# Minibinder variants against a PadR N-terminal domain-containing protein

The target was a bacterial protein, Transcription regulator PadR N-terminal domain-containing protein.

Target sequence: MSIDAAGILERKNTDSMTTIKLETKATAMQQEAYWENLVKRSLCRFLLLAQLDKGPLHGYGINQAIKEACQGCCEPTEAMVYSTMKELQDGGYVDCRMEEHQGRQRRVCWLTESGQEAFKAAARVWQRMLPTVQGYVELALYEDK

Starting binder: QIPDFDGEEAFEIFEHVWDNRGNRIARRLLARLLATETSDEFRRAAYAAWQWMNSPEGRRRRRAAAAR

In silico complex, binder last:
């Protein structure tokens, strides 16, 4: 098995490949996976701000905190987490510093003042939308008699 | 077989590709990383990025960036 600079070649040829394709790449709107993908993309930035508002986090800790917060639904991917972290750093909402911890280098990140204000602004938007979303969920799942 | 990158190593690889995204190869590597949906996919894309970082071309670009 070889991988070139673009990482094109990876082999996943097993008898279960058909099942994996059917289960993991549902694109139809009647599939919950379609909606989970949209939700995780929408929530990644907010969840990152929320976790960092609780205190500074280091690299793996950030991914773990997000996974725990999602509780099995709509988890942002590692790529979403890392790209969002870089965007937040580039925008001045997050600062990071390399620290030596027990002989190892670790990246530690925290919200700046602008990041704290961004978190509150995002929370106000979600606060306005949540009652509406809940109301239509109840309508869709619980019919009137 | 893919090296077992720990979380800090994975982030460092991602960061390097992100910071060099003006380069055509790095831009392709970044696009592949961003398209991953599972940890296994991410690790495979990260391995390709790691290989590029350690190629003659990748080493030249790291040295040029450090000299700035």
């Amino acid at each position: 098995m070889s991988i070139d600079a673009a990482g094109i070649l990876e082999r996943k040829n097993t008898d279960s490949m058909t099942t994996i394709k059917l289960e993991t790449k549902a694109t139809a709107m009647q599939q919950e996976a379609y909606w989970e993908n949209l939700v995780k993309r929408s929530l990644c930035r907010f969840l990152l701000l929320a976790q960092l508002d609780k205190g500074p986090l280091h690299g793996y800790g950030i991914n773990q905190a997000i996974k725990e917060a999602c509780q099995g639904c709509c988890e942002p991917t590692e790529a979403m987490v890392y790209s969002t972290m870089k965007e937040l750093q580039d925008g001045g909402y997050v600062d990071c510093r390399m620290e030596e911890h027990q002989g190892r280098q670790r990246r530690v990140c925290w919200l700046t003042e602008s990041g704290q204000e961004a978190f509150k602004a995002a929370a106000r938007v979600w606060q306005r939308m949540l009652p509406t979303v809940q109301g239509y969920v109840e309508l869709a799942l619980y019919e009137d008699k | 077989q893919i090296p077992d990158f720990d979380g800090e190593e994975a982030f460092e690889i991602f960061e390097h590709v992100w910071d060099n995204r003006g380069n055509r190869i790095a831009r392709r590597l970044l696009a592949r990383l961003l398209a991953t949906e599972t940890s296994d996919e991410f690790r495979r894309a990260a391995y390709a990025a790691w290989q590029w970082m350690n190629s003659p071309e990748g080493r030249r670009r790291r040295r040029a960036a450090a000299a700035r």

All structures and binding effects described here were computed, not measured.

## 1. R28V/W52V

For R28V/W52V, predicted binding to the target went down. Neither R28 in binder helix 2 nor W52 in helix 3 had made a steady target contact. V52 reached target A5, but the binder changed position and its E15 lost a salt bridge and packing with target K86. Either mutation could have caused the move, and the starting design remained the current lead.

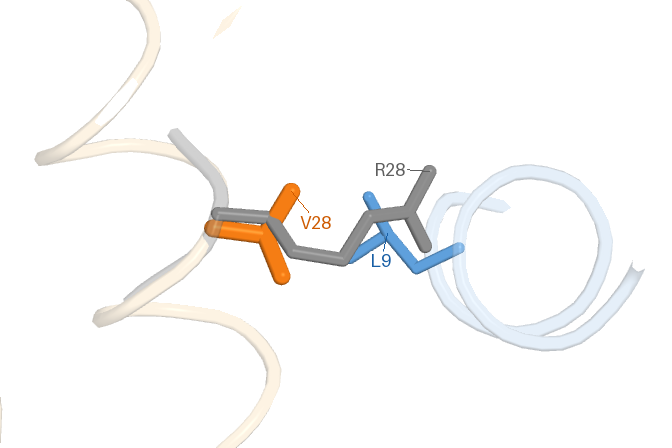
R28V near target L9, with the old binder overlaid on the new pose, the old side chain gray, the new one orange and target residues blue. The close-ups each come from a single predicted structure, whose polar contacts are dashed; the discussion ignores those that don't recur across predictions.

## 2. W18Y/Y47I

The W18Y/Y47I variant's predicted affinity decreased sharply, and it could not be placed reliably on the target. W18, in binder helix 1, had rested against target S83, K86 and E87 and hydrogen-bonded to D90. Y47, in helix 3, had no lasting contact. Tyrosine may not reproduce the indole's broad face and hydrogen-bond geometry, though an effect of Y47I on the fold could not be excluded. Both mutations were dropped.

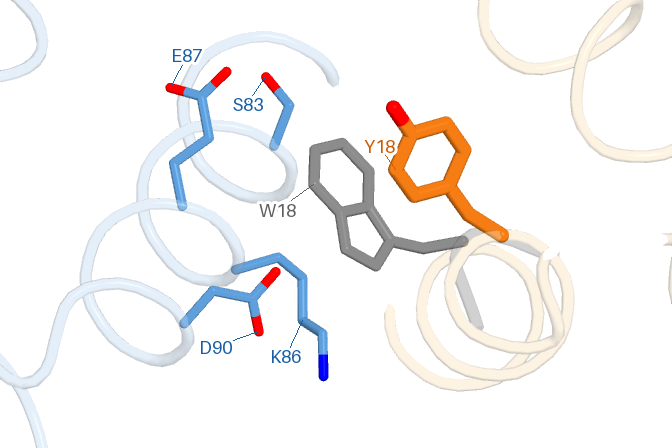
W18Y overlaid on the earlier pose, with target S83, K86, E87 and D90.

## 3. E8D/S39A

In silico, E8D/S39A raised affinity for the target. In binder helix 1, E8 had lain against target R106 and hydrogen-bonded to the R107 backbone. The shorter D8 bonded to the G59 backbone instead, sat against G59 and R106, and formed a salt bridge with R106. Binder F11 also gained contact with target K86, and binder F14 with target A79.

Position 39, in helix 3, only grazed target E78 as either residue. A better-placed carboxylate at position 8 was therefore the likelier explanation, although it was not tested alone. This variant became the current lead.

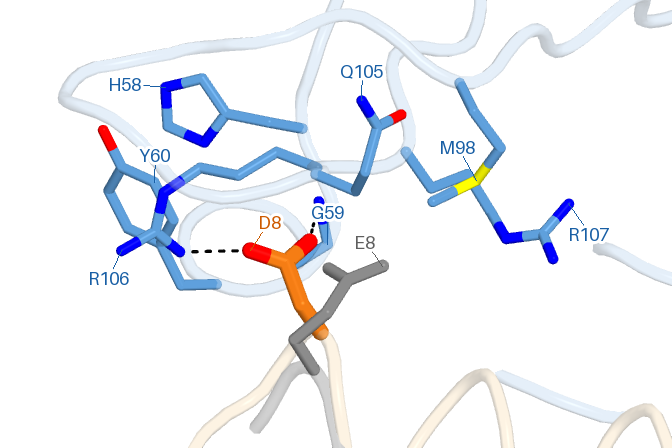
E8D with target H58, G59, Y60, M98 and Q105 to R107.

## 4. D6A/A10G/L34Y

With D6A/A10G/L34Y in place, predicted binding fell steeply, and no dependable complex emerged. Binder D6, in the loop before helix 1, had formed a salt bridge with target R104. Binder A10 had touched target Y82, while L34 in helix 2 had brushed target A79 and S83. The variant removed a charge partner, put flexible glycine in a helix and added bulk at the interface edge. Any of these could have mattered, and none was kept.

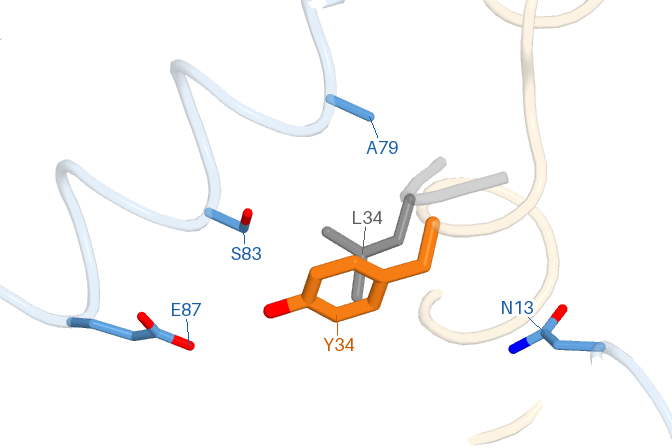
L34Y with target N13, A79, S83 and E87.

## 5. L34P/E37D

Following L34P/E37D, the binder was predicted to bind much more weakly, with no trustworthy placement. Binder L34 had made only light contact with target A79 and S83, as had the binder's loop residue E37 with target T77. Proline lacks a backbone NH and may have distorted helix 2, but the shorter acid at position 37 could also have contributed. The current lead stood.

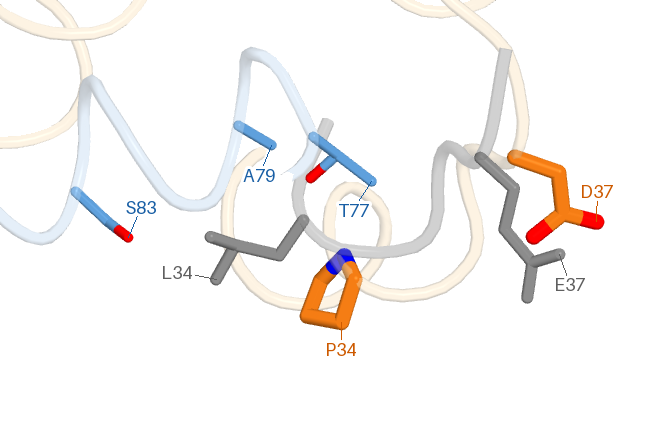
L34P/E37D overlaid on the earlier pose, with target T77, A79 and S83.

## 6. F11I

F11I was predicted to reduce binding greatly. From binder helix 1, F11 had nestled among target I62, Y82, M85, K86 and R107. Isoleucine kept Y82 and R107 and picked up G59, but lost I62, M85 and K86. Binder E15 also lost its salt bridge to target K86, and binder W18 its hydrogen bond to target D90.

This lone mutation suggested that hydrophobicity was not enough here, and that the ring's reach and flat shape helped seat the whole helix. F11 was retained.

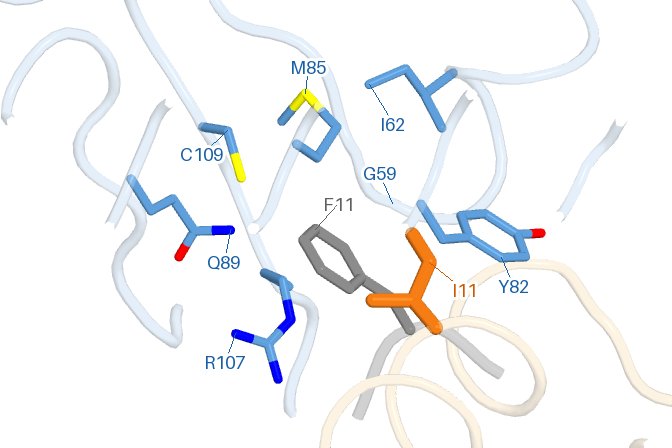
F11I with target G59, I62, Y82, M85, Q89, R107 and C109.

## 7. E15I/D19E/A39G

For E15I/D19E/A39G, the predicted direction was sharply downward, and the binding mode was left uncertain. In binder helix 1, E15 had formed salt bridges with target K86 and R107, and D19 with K86. Binder A39 had skimmed target E78. Isoleucine cannot pair with basic side chains, which made E15I a plausible cause, but the longer acid at 19 and the glycine in helix 3 may have shared the cost. The variant was set aside.

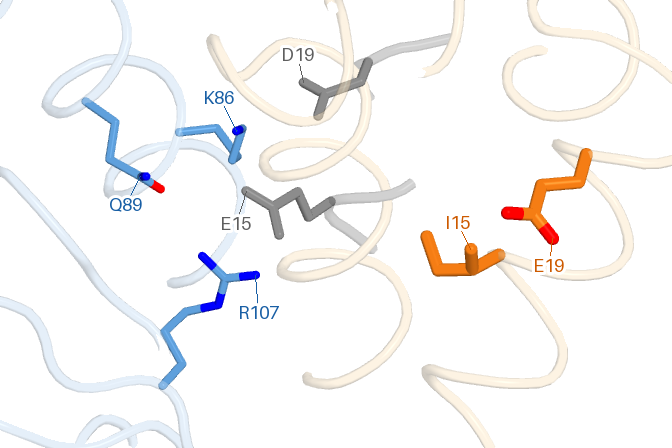
E15I/D19E overlaid on the earlier pose, with target K86, Q89 and R107.

## 8. E37M

The E37M variant's computed affinity dropped severely, and no convincing complex was obtained. Binder E37 had only a marginal contact with target T77, so the contacts did not explain so large a loss. The loop between helices 2 and 3 may depend on glutamate's particular combination of length and charge. E37 stayed.

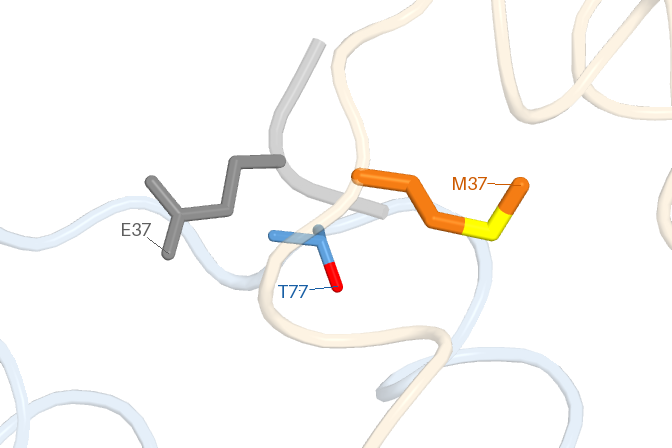
E37M overlaid on the earlier pose, with target T77.

## 9. D19E/L34V

In silico, D19E/L34V lowered affinity. Binder E19 preserved the salt bridge that D19 had made with target K86. Binder V34 still brushed target A79 but no longer reached S83, and binder F11 lost contact with K86. Keeping the charge pair was thus not sufficient. The longer acid may have nudged K86, or the β-branched valine may have suited helix 2 less well. Neither was carried forward.

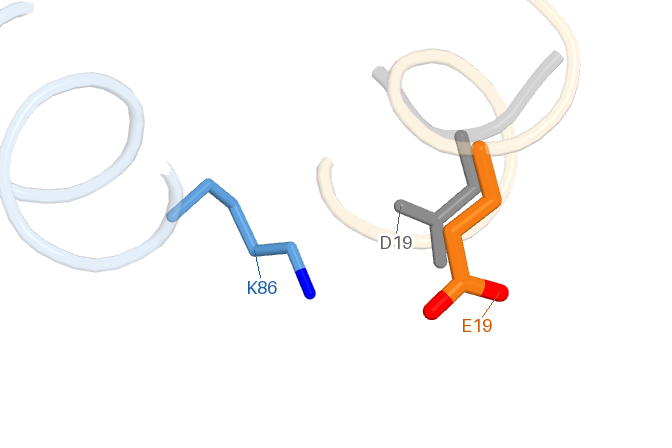
D19E with target K86.

## 10. A10L/R44V/R61L

With A10L/R44V/R61L in place, predicted binding rose. Binder L10 lay against target Y82, as alanine had, and plausibly offered the ring more nonpolar surface. Positions 44 and 61, in binder helices 3 and 4, had no steady target contact before or after, though replacing the arginines made the binder more negative.

Binder E37 gained a salt bridge with target K25, while the binder's F11 and F14 lost their contacts with target K86 and A79, respectively. The gain could not be assigned to any one mutation, and all three entered the current lead.

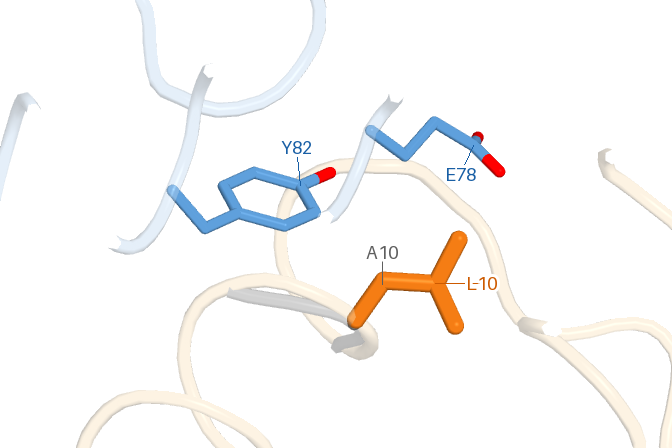
A10L with target E78 and Y82, the old binder overlaid on the new pose.

## 11. D6Y/R32W/T36S

Following D6Y/R32W/T36S, modelled binding was far weaker. In the current lead, binder D6 had paired with target R106, whereas Y6 merely grazed target R104. Binder position 32, in helix 2, traded target A6 for M17, and loop position 36 kept its light contacts with target T77 and A79.

The binder moved, its D8 losing target Y60 and the R106 salt bridge, and its F11 losing target I62. Removing an acid beside the target's arginines probably contributed, as may the bulky tryptophan. The variant was discarded.

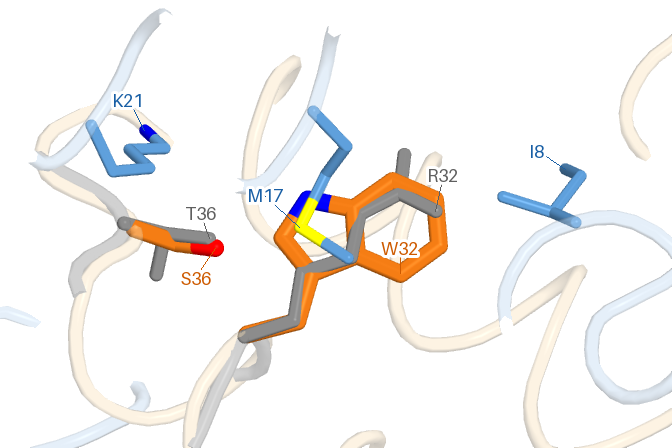
R32W/T36S with target I8, M17 and K21, the old binder overlaid on the new pose.

## 12. I25M/L33Y

I25M/L33Y was predicted to leave binding about level. Both positions lay in binder helix 2, where 25 made no persistent target contact and 33 just touched target A79, before and after. Binder D8 gained packing with target R106 and binder F11 with target K86, without a clear net benefit. These peripheral substitutions seemed tolerated together, but the current lead was unchanged.

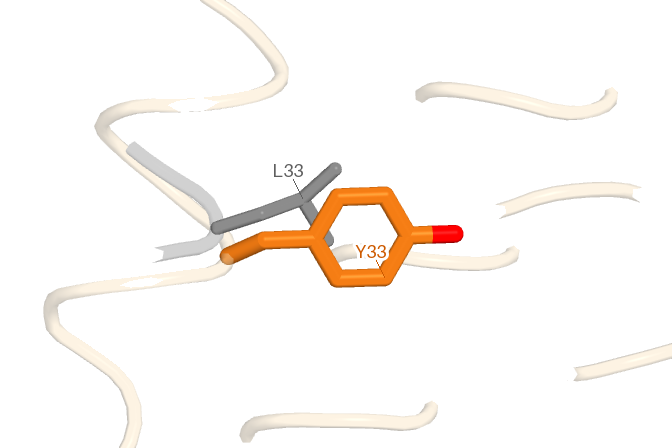
L33Y, with no target residue close enough to be drawn.

## 13. W52F

For W52F, predicted binding went up. Neither ring at this position in binder helix 3 held a steady contact with the target, so the contacts offered no explanation. Phenylalanine may have fitted the binder's own fold better while keeping aromatic bulk that valine lacked in variant 1, although that variant also carried R28V. W52F joined the current lead.

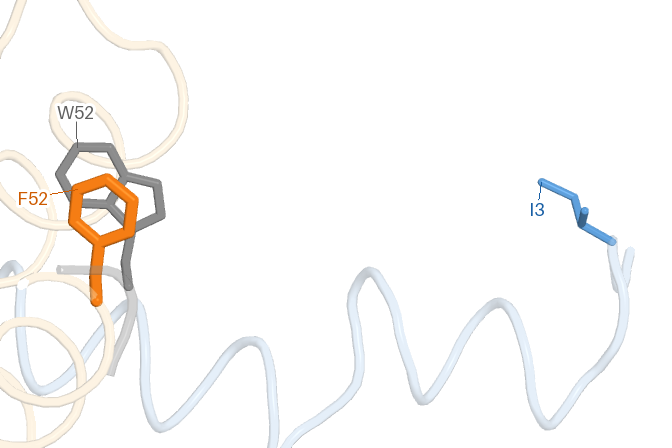
W52F with target I3.

## 14. L33W

The L33W variant's predicted affinity decreased greatly. Like leucine, the tryptophan in binder helix 2 made only faint contact with target A79. The losses appeared elsewhere, as binder D8 parted from target G59 and Y60, including its hydrogen bond to the Y60 backbone. Since tyrosine had been tolerated in variant 12, the larger indole may have exceeded the available room and disturbed helix 1 indirectly. L33 was kept.

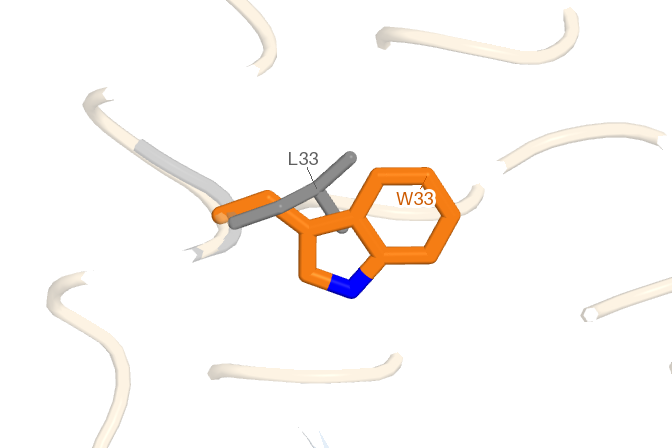
L33W with the old binder overlaid on the new pose and no target residue near enough to be drawn.

## 15. G7I

In silico, G7I lowered affinity. G7, in binder helix 1, had sat lightly against target G59, Y60 and Y82. Isoleucine made fuller contact with G59, Y60 and N63, but the neighboring binder D8 lost its packing with G59 and Y60 and its hydrogen bond to the Y60 backbone. The added side chain probably acted as a spacer, holding the aspartate away from its site. Glycine remained.

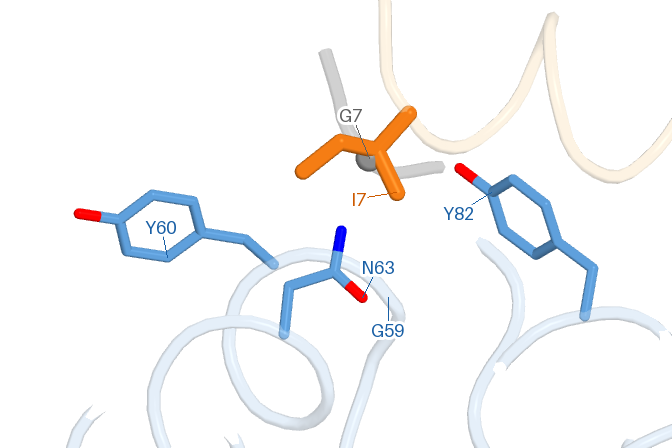
G7I with target G59, Y60, N63 and Y82.

## 16. D6W/F14T/R43K

With D6W/F14T/R43K in place, computed binding fell heavily. Binder W6 only skimmed target Y60, giving up the salt bridge between D6 and target R104. Binder F14, in helix 1, had covered target Y82, S83 and K86, whereas T14 kept only Y82, adding a backbone hydrogen bond to it. In helix 3, binder K43 did not maintain R43's salt bridge with target E78.

The binder was displaced and its D8 left target G59 and Y60. Every mutation removed an interaction, so the cost could not be apportioned, and none was adopted.

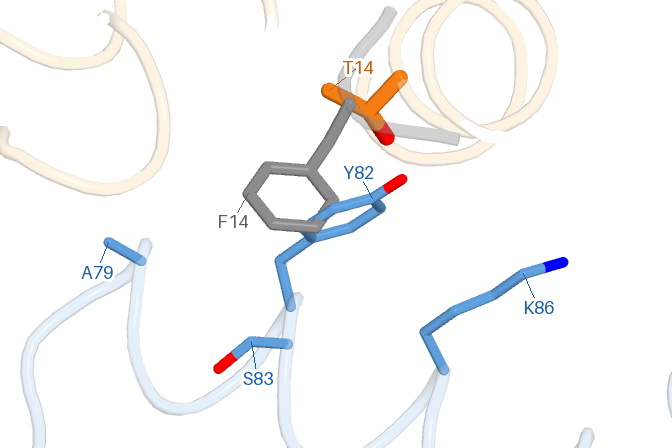
F14T with target A79, Y82, S83 and K86.

## 17. D8Y/E15D/E37S

Following D8Y/E15D/E37S, the binder was expected to bind much more weakly. Binder D8 had hydrogen-bonded to the backbone of target G59 and Y60. Y8 bonded to target H58 and R106 instead, while still resting against Y60. Binder D15 retained the salt bridges to target K86 and R107 but not the packing with K86, and binder S37 still grazed target T77.

Binder F11 gained target G59 but lost I62 and M85. The bulky tyrosine may have pulled helix 1 out of position, though the other mutations were not ruled out. The current lead stood.

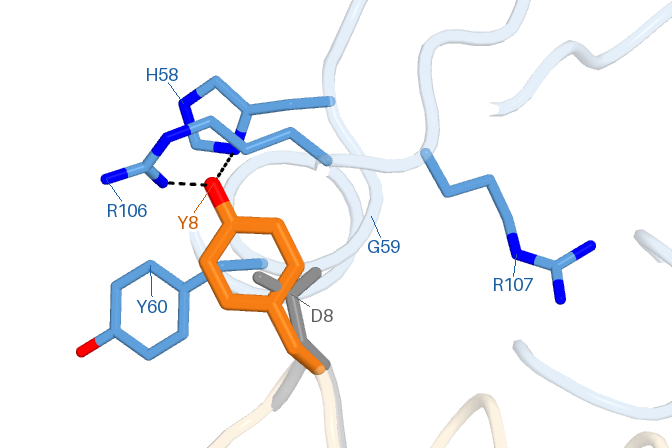
D8Y with target H58, G59, Y60, R106 and R107, the old binder overlaid on the new pose.

## 18. D8E/E9D/F42N

D8E/E9D/F42N was predicted to reduce binding substantially. Back as glutamate, binder position 8 kept contact with target R106 but lost G59 and Y60. Binder D9 preserved E9's salt bridge with target R104. Binder F42, in helix 3, had lain across target E78, A79 and Y82, whereas N42 only brushed E78 and A79.

Binder F11 also lost target I62 and M85, and binder F14 lost target K86. The lost backbone bonds and the missing ring were both plausible causes. The variant was not kept.

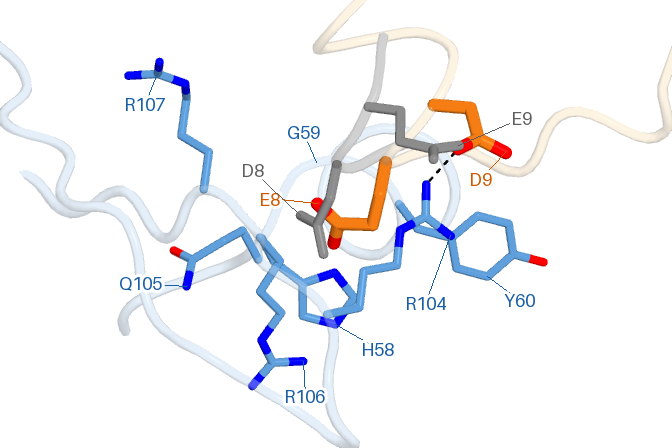
D8E/E9D with target H58, G59, Y60 and R104 to R107.

## 19. F42N

For F42N alone, predicted binding went sharply down, and the binder had no reliable position on the target. A small polar amide presumably could not replace the phenyl ring against target E78, A79 and Y82. This mutation could therefore have accounted for much of the loss in variant 18, without clearing its companions. F42 was retained.

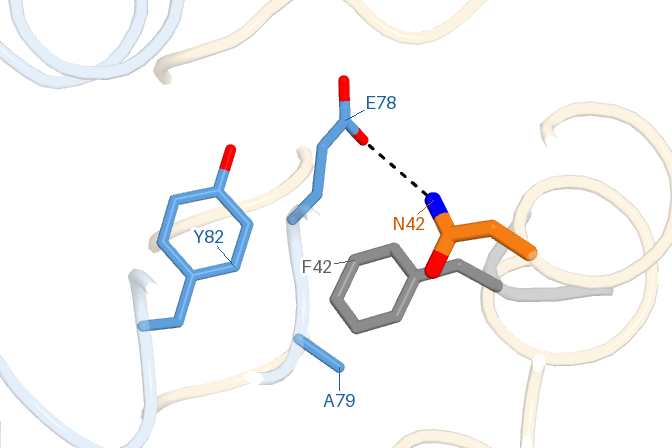
F42N with target E78, A79 and Y82.

## Final design and target preferences

The best design was variant 13, carrying E8D/A10L/S39A/R44V/W52F/R61L. Its predicted binding was far better than that of the starting design, and its interface was modelled with confidence.

Final binder: QIPDFDGDELFEIFEHVWDNRGNRIARRLLARLLATETADEFRVAAYAAWQFMNSPEGRRLRRAAAAR

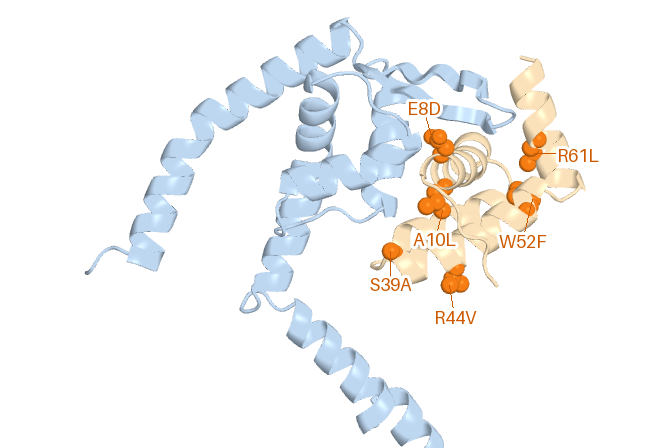
The final complex, with the target pale blue, the binder pale orange and side chains that differ from the start as orange spheres.

The predictions favored aromatic side chains along the target helix spanning E78 to D90. Single mutations supported binder F11, among target I62, Y82, M85, K86 and R107, and binder F42, against target E78, A79 and Y82. Binder L10, F14 and W18 completed this surface, though they were changed only in combinations.

Around those rings, the predictions favored acids facing the target's basic residues: binder D6 and E9 at target R104, E15 at K86 and R107, and D19 at K86. Binder R43 supplied the opposite charge for target E78. A short aspartate at binder position 8, beside glycine at 7, appeared to suit the backbone of target G59 and Y60.

Away from the main contacts, the predictions favored phenylalanine at binder position 52 and glutamate at 37. They argued against smaller, nonaromatic residues at 11 or 42, a bulky side chain at 7, tryptophan at 33 and, less certainly, giving up the acids at 6, 8 and 15.